The starting design was an antibody Fv of 232 residues, modelled against an FHA domain-containing protein from Inquilinus sp., with one light-chain loop lying along a target strand and the heavy chain gathered around a charged target loop.

Target sequence: MGDRVQSIVIGRDERCDLIISSYFASRRHAVVEKRRDRFILTDESSNGTFVVPRQSAEIYLKRESLPLIGRGTISLGAAPGGDDAHTIDYAIGPPD

Starting design: VH: EVQLVESGGGLVQPGGSLRLSCAASGYDFDESRIHWVRQAPGKGLEWVGMILLDDDFTRFNPNFKDRFTISADTSKNTAYLQMNSLRAEDTAVYYCATRTIGILSFPYWGQGTLVTVSS VL: DIQMTQSPSSLSASVGDRVTITCKSSQSLEVILIGRDNFAWYQQKPGKAPKLLIYWGYKLQSGVPSRFSGSGSGTDFTLTISSLQPEDFATYYCQQPMIKPLTFGQGTKVEIK

Binder residues carry H: for the heavy chain or L: for the light chain, target residues have no prefix, and numbering runs sequentially along each chain, without an antibody scheme. All structures and mutational effects were inferred from computed predictions, and none was measured.

In CDR-L1, L:I32 and L:I34 made backbone hydrogen bonds with the target's A91 and D89, while L:L33 between them rested against I8, L18, I88 and Y90. Salt bridges flanked this stretch, from L:E30 to K34 and from L:R36 to D89. On the charged loop, E14 paired with H:R33, H:R99 and L:K100, and R15 with H:D55. Each mutant was built on, and compared with, the best design so far, called the incumbent.

Predicted affinity fell sharply following H:F57E + L:E30D. H:F57 had lain against E14 and R15, and L:E30 had touched F39 while bridging to K34. The mutant could not be placed reliably on the target, so there were no new contacts to inspect. A carboxylate near E14 may have been repelled, but the effects of the two mutations were not separated.

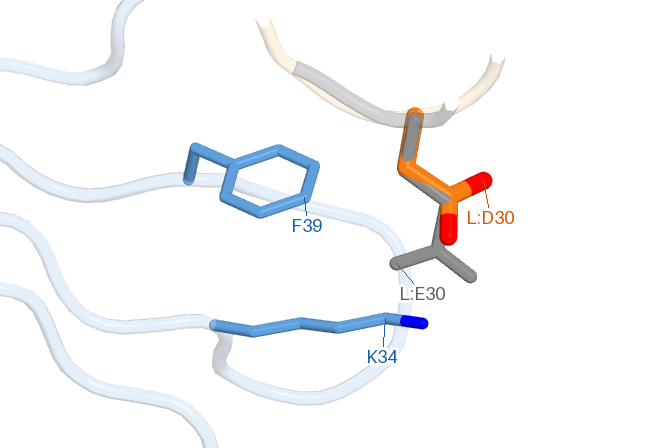
L:E30D beside target K34 and F39, with the old side chain gray, the new one orange and target residues blue. These views use one predicted model apiece and draw its polar contacts as dashes; the description keeps to bonds found in a majority of the models.

L:I34Y + L:D37T lowered predicted affinity greatly and left the binding geometry uncertain. L:I34 had paired its backbone with D89, whereas L:D37 had no consistent partner. Tyrosine offers the same backbone groups as isoleucine, so the old contacts did not explain the loss, although a bulky ring or an altered loop shape could have disturbed the pairing.

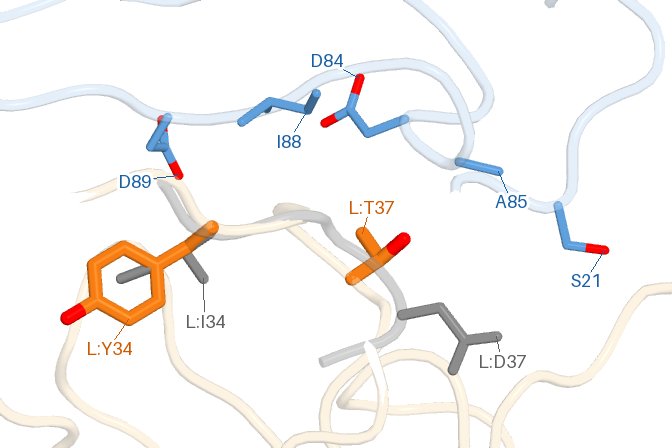
L:I34Y + L:D37T, with target D84, A85, I88 and D89 nearby.

When L:R36N was introduced, modelled binding weakened severely. The arginine had stretched across D84 and T87 and formed a salt bridge with D89, and without it no dependable arrangement emerged. Because this mutation came alone, the loss could be assigned to it. Asparagine is short and neutral, and probably supplied neither the reach nor the charge suited to this acidic patch.

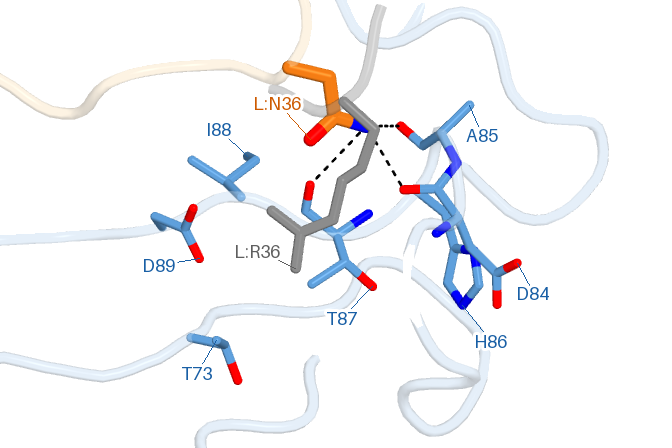
L:R36N among target residues including D84, T87 and D89.

For the H:R99L + H:L104A + L:L33V mutant, computed binding strength shrank drastically. H:R99 had bridged to E14, H:L104 had covered I19 and S21, and L:L33 had occupied the hydrophobic patch around L18 and I88. The complex was no longer predicted with confidence. Removing a charge while trimming both leucines plausibly loosened several parts of the interface, though no single mutation could be blamed.

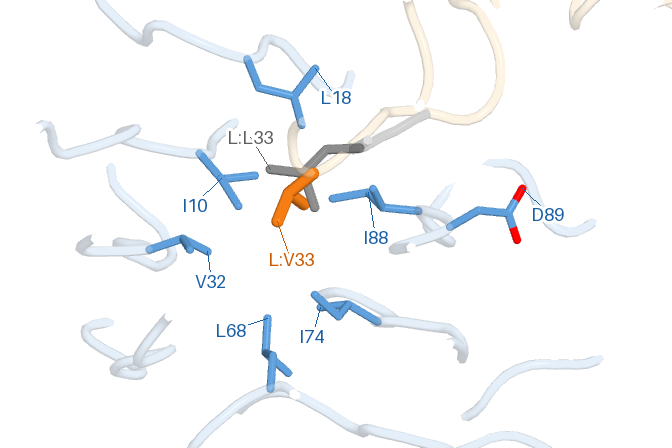
L:L33V facing target I10, L18, I74 and I88.

The binder was next changed by L:Y58V, and what followed was a large impairment of predicted binding. The tyrosine, in CDR-L2, had hydrogen-bonded to D83, which a valine side chain cannot do, and the mutant found no convincing position on the target. That contact seemed modest for so large an effect, so the ring may also have supported the neighbouring loops.

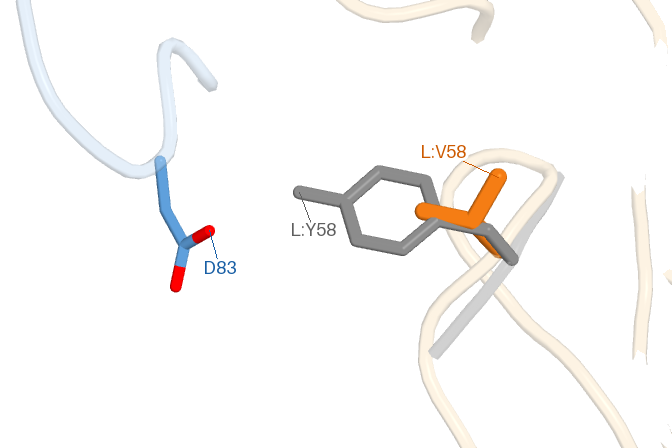
L:Y58V near target D83, with the mutant superimposed on the earlier design's pose.

The H:E31L + H:L52M + H:D55S mutant, set against the incumbent, was predicted to be a far weaker binder. H:E31 had no regular contact, but in CDR-H2, H:L52 had leaned on E14 and H:D55 had paired with R15. How the mutant sat was unresolved. Losing the charge opposite R15 was one possible cause, and exchanging branched leucine for flexible methionine was another.

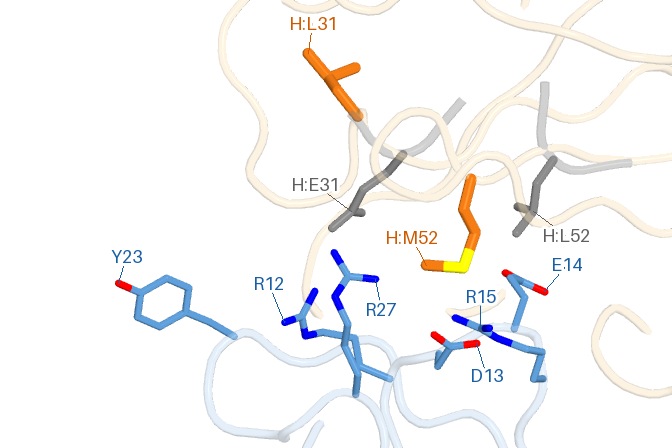
H:L52M and H:E31L, with target R12 through R15, Y23 and R27.

Predicted affinity increased following H:G102D + L:L29G, and this mutant became the incumbent. H:G102 in CDR-H3 had made a backbone hydrogen bond to S21, which the aspartate only grazed, and neither L:L29 nor L:G29 engaged the target consistently. The visible gain lay in CDR-L3, where L:M98 now paired its backbone with I19. The mutations may therefore have acted indirectly, by letting the loops settle differently, though their separate contributions were unknown.

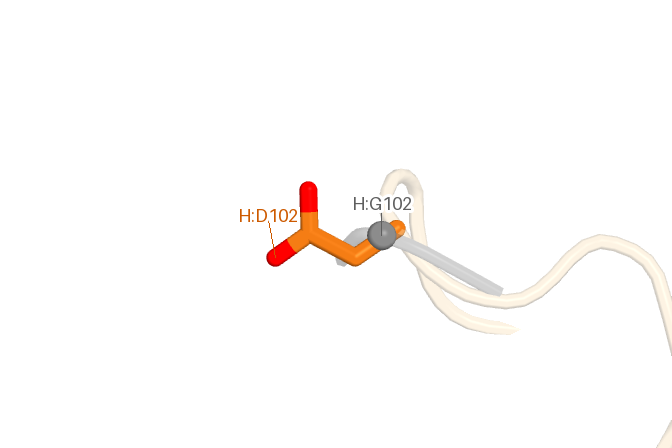
H:G102D, with the earlier binder superimposed on the mutant's pose and no target residue close enough to draw.

H:L52M + L:G29N lowered computed affinity steeply. H:L52 had rested on E14, L:G29 had no lasting contact, and the mutant gave no trustworthy placement. Methionine at H:52 had now appeared in two heavy losses, which cast suspicion on it. Yet replacing the glycine could equally have restricted a backbone shape that CDR-L1 needed.

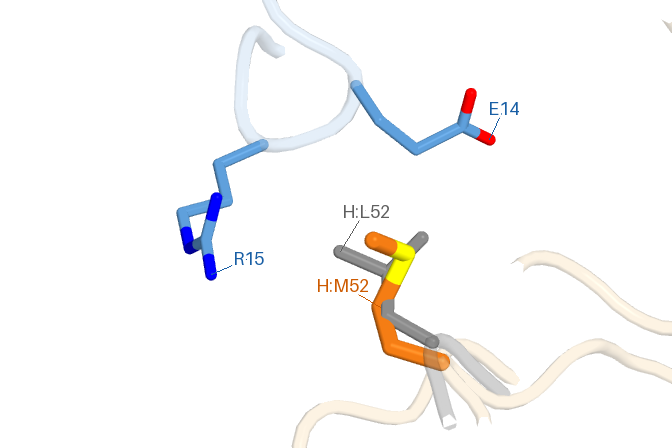
H:L52M beside target E14 and R15, with the mutant superimposed on the earlier design's pose.

With L:E30G + L:I32K + L:I34T introduced, binding was predicted to weaken. These positions kept their backbone hydrogen bonds to G93, A91 and D89 respectively, illustrating how strand pairing can survive quite different side chains. What disappeared was the glutamate's salt bridge with K34 and its contact with F39, making L:E30G the likeliest cause, though it was not tested alone.

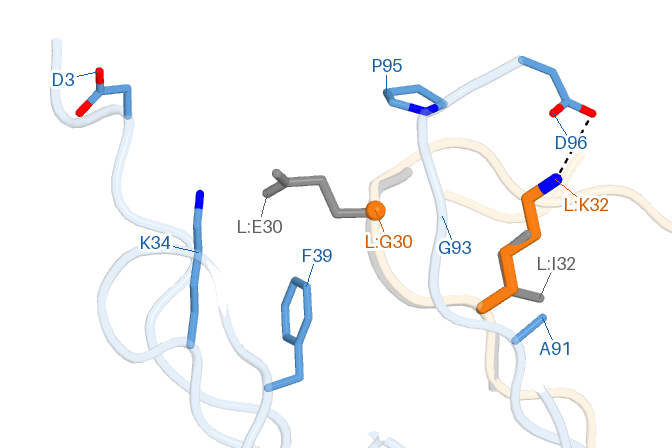
L:E30G and L:I32K near target K34, F39, A91, G93 and D96.

For the L:E30G + L:D37E mutant, the expected strength of binding shrank a great deal. The glycine again kept only the backbone link to G93. L:D37, despite lying near the like-charged D83, had touched D84 and hydrogen-bonded to the backbone of A85, while the longer glutamate held no stable contact. The binder also shifted, and L:L33 came away from I8 and L18. Loosening both ends of the CDR-L1 stretch together may have unseated its middle.

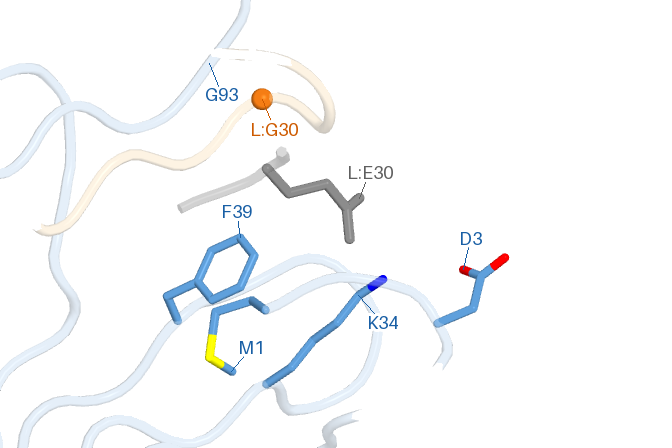
L:E30G with target K34, F39 and G93.

The incumbent was then changed by L:V31L, with essentially no net effect on predicted binding, and the mutation was not kept at this step. Valine had touched M1, F39 and I92, whereas leucine touched V32 and F39. One set of hydrophobic contacts had apparently been traded for another of similar worth.

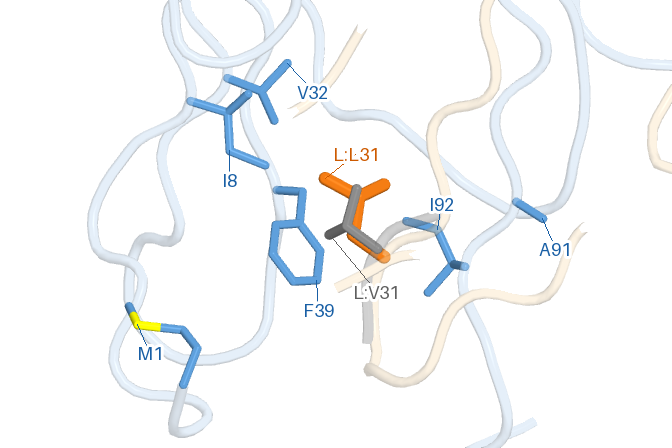
L:V31L among target M1, V32, F39 and I92.

Set against the incumbent, H:D102L + L:R36T + L:N38L was a much weaker binder in the prediction. Both leucines found more contact than their predecessors: H:L102 met Y23 and made a backbone hydrogen bond to S21, and L:L38 lay against I20 and H86. However, L:T36 merely brushed T87 and D89, giving up the arginine's salt bridges to D84 and D89 and its backbone pairing with T87, and L:L33 left L18. Together with L:R36N, this suggested that added hydrophobic contact could not make up for the arginine.

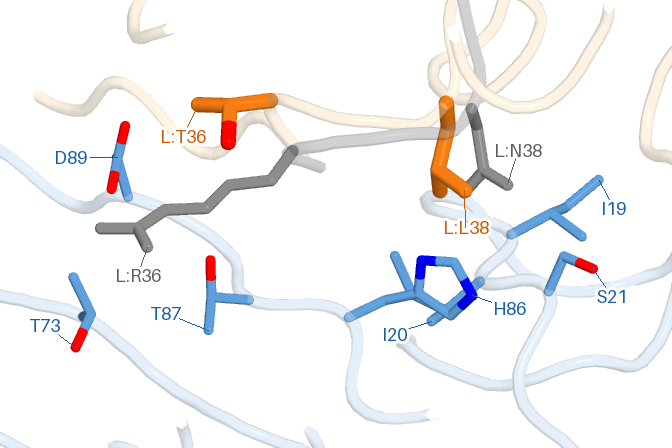
L:R36T and L:N38L beside target I20, H86, T87 and D89.

Modelled affinity was roughly maintained following H:I101L, so the incumbent stayed. The isoleucine had only skimmed S21, while the leucine made a backbone hydrogen bond to it. Such a bond can be worth little when it replaces one to water, which may explain the even result.

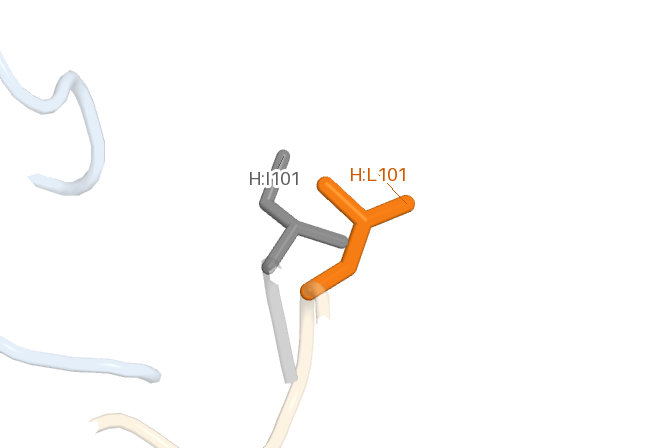
H:I101L, with no target residue near enough to be shown.

L:K100R raised predicted affinity and was carried forward. The CDR-L3 lysine had formed a salt bridge with E14 and hydrogen-bonded to its backbone. Arginine gave up the salt bridge but reached the backbones of both E14 and C16, probably because its broad guanidinium group can donate hydrogen bonds in several directions. Elsewhere, H:H35 gained a hydrogen bond to E14, H:L52 met R15, and L:N38 bonded to the backbone of A85.

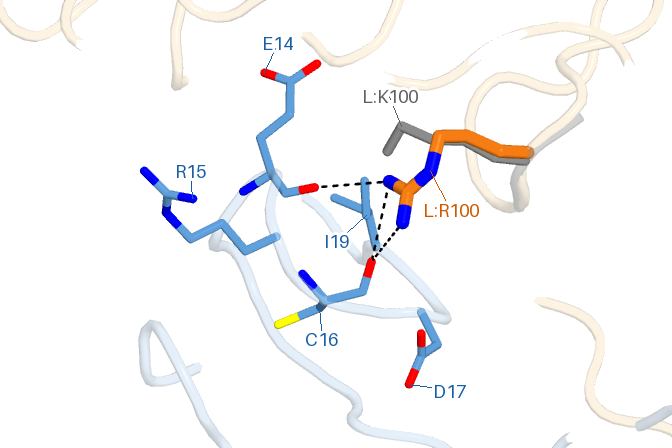
L:K100R beside target E14, R15, C16 and D17.

Once H:M50H + H:R99H was introduced, computed binding weakened. H:H50 stayed against E14, as the methionine had, and added a hydrogen bond, but H:H99 lost the arginine's salt bridge to E14 and found no replacement. Other contacts were reshuffled, with H:I101 meeting Y23, for example, while H:H35 left E14 and H:L52 left R15. Histidine is shorter than arginine and mostly neutral, so the missing charge pair was a reasonable, unproven explanation.

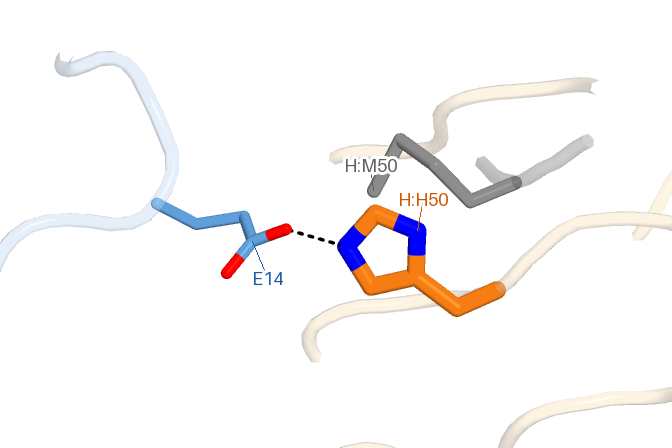
H:M50H next to target E14.

For the H:R33S + L:V31L + L:I32K mutant, predicted binding strength grew, and it became the incumbent. In CDR-H1, serine replaced a salt bridge to E14 with a hydrogen bond. L:L31 added V32 to the contacts with F39 and I92, and L:K32 kept the backbone pairing with A91 while forming a salt bridge with D96. H:H35 lost its bond to E14, but H:I101 settled against R12 and D13, and H:D102 paired with R12. Since L:V31L alone had been neutral earlier, the new charge pairs may have mattered more, although no mutation could be credited individually.

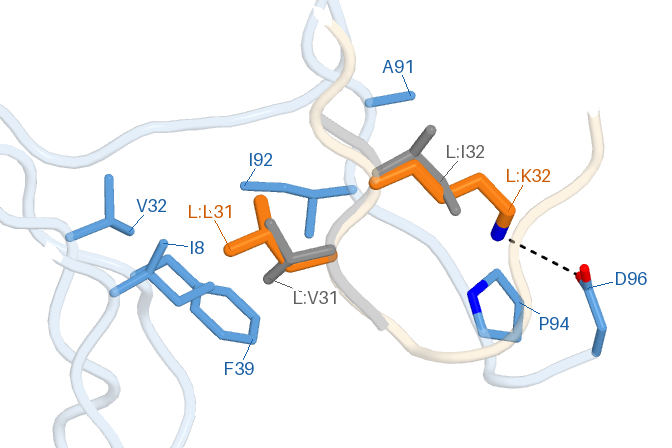
L:V31L and L:I32K with target V32, F39, A91, I92 and D96.

The binder was changed by L:E30D + L:L31I + L:D37E, and no clear net effect on modelled binding followed, leaving the incumbent in place. L:D30 preserved the glutamate's contacts, including the bridge to K34. L:I31 lost V32, and L:E37 touched D84 while lying close to the negative charges of both D83 and D84. H:D102 gained a hydrogen bond to Y23 as L:L33 lost L18. This tolerance hinted that the earlier losses involving L:E30D and L:D37E had depended on their companions, H:F57E and L:E30G, although the surrounding sequence had changed since.

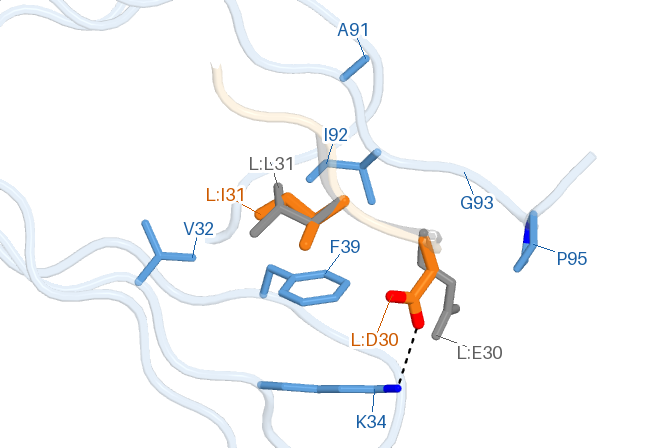
L:E30D and L:L31I near target V32, K34, F39 and I92.

The best design overall therefore carried H:R33S + H:G102D + L:L29G + L:V31L + L:I32K + L:K100R. It was predicted to bind far better than the starting design, with a confidently modelled interface.

Final design: VH: EVQLVESGGGLVQPGGSLRLSCAASGYDFDESSIHWVRQAPGKGLEWVGMILLDDDFTRFNPNFKDRFTISADTSKNTAYLQMNSLRAEDTAVYYCATRTIDILSFPYWGQGTLVTVSS VL: DIQMTQSPSSLSASVGDRVTITCKSSQSGELKLIGRDNFAWYQQKPGKAPKLLIYWGYKLQSGVPSRFSGSGSGTDFTLTISSLQPEDFATYYCQQPMIRPLTFGQGTKVEIK

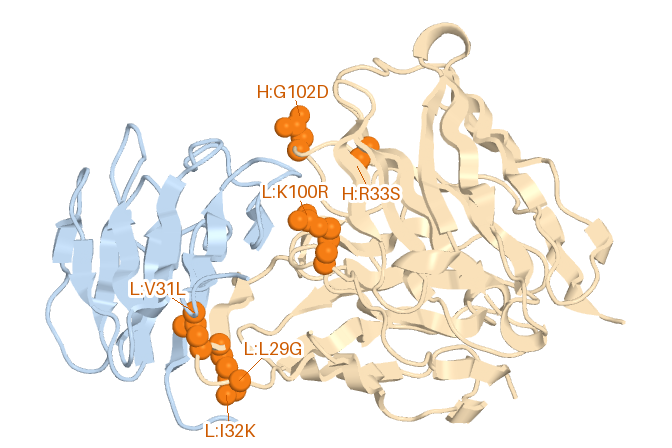
The whole final complex, with the target pale blue, the binder pale orange and side chains that differ from the start as orange spheres.

Against this target, the predictions favored a CDR-L1 whose backbone paired along T87, D89, A91 and G93. The clearest side-chain preference there was arginine at L:36, facing D84 and D89. The better designs also had an acid of either length at L:30 for K34, an aliphatic residue at L:31 for F39 and its neighbours, and leucine at L:33 in the hydrophobic patch. Lysine at L:32 could reach D96, though its own contribution was not isolated.

On the charged loop, the predictions favored arginine at L:100 for the backbones of E14 and C16. Combined mutations gave less direct support to arginine at H:99 opposite E14, a small polar residue at H:33, acids at H:55 and H:102 opposite R15 and R12, and leucine at H:52 and phenylalanine at H:57 lying against the loop. They argued against short neutral residues at L:36 and valine at L:58, even though the tyrosine there was not among the final contacts. More tentatively, they warned against glycine at L:30, tyrosine at L:34, methionine at H:52, glutamate at H:57 and loss of the charge at H:99.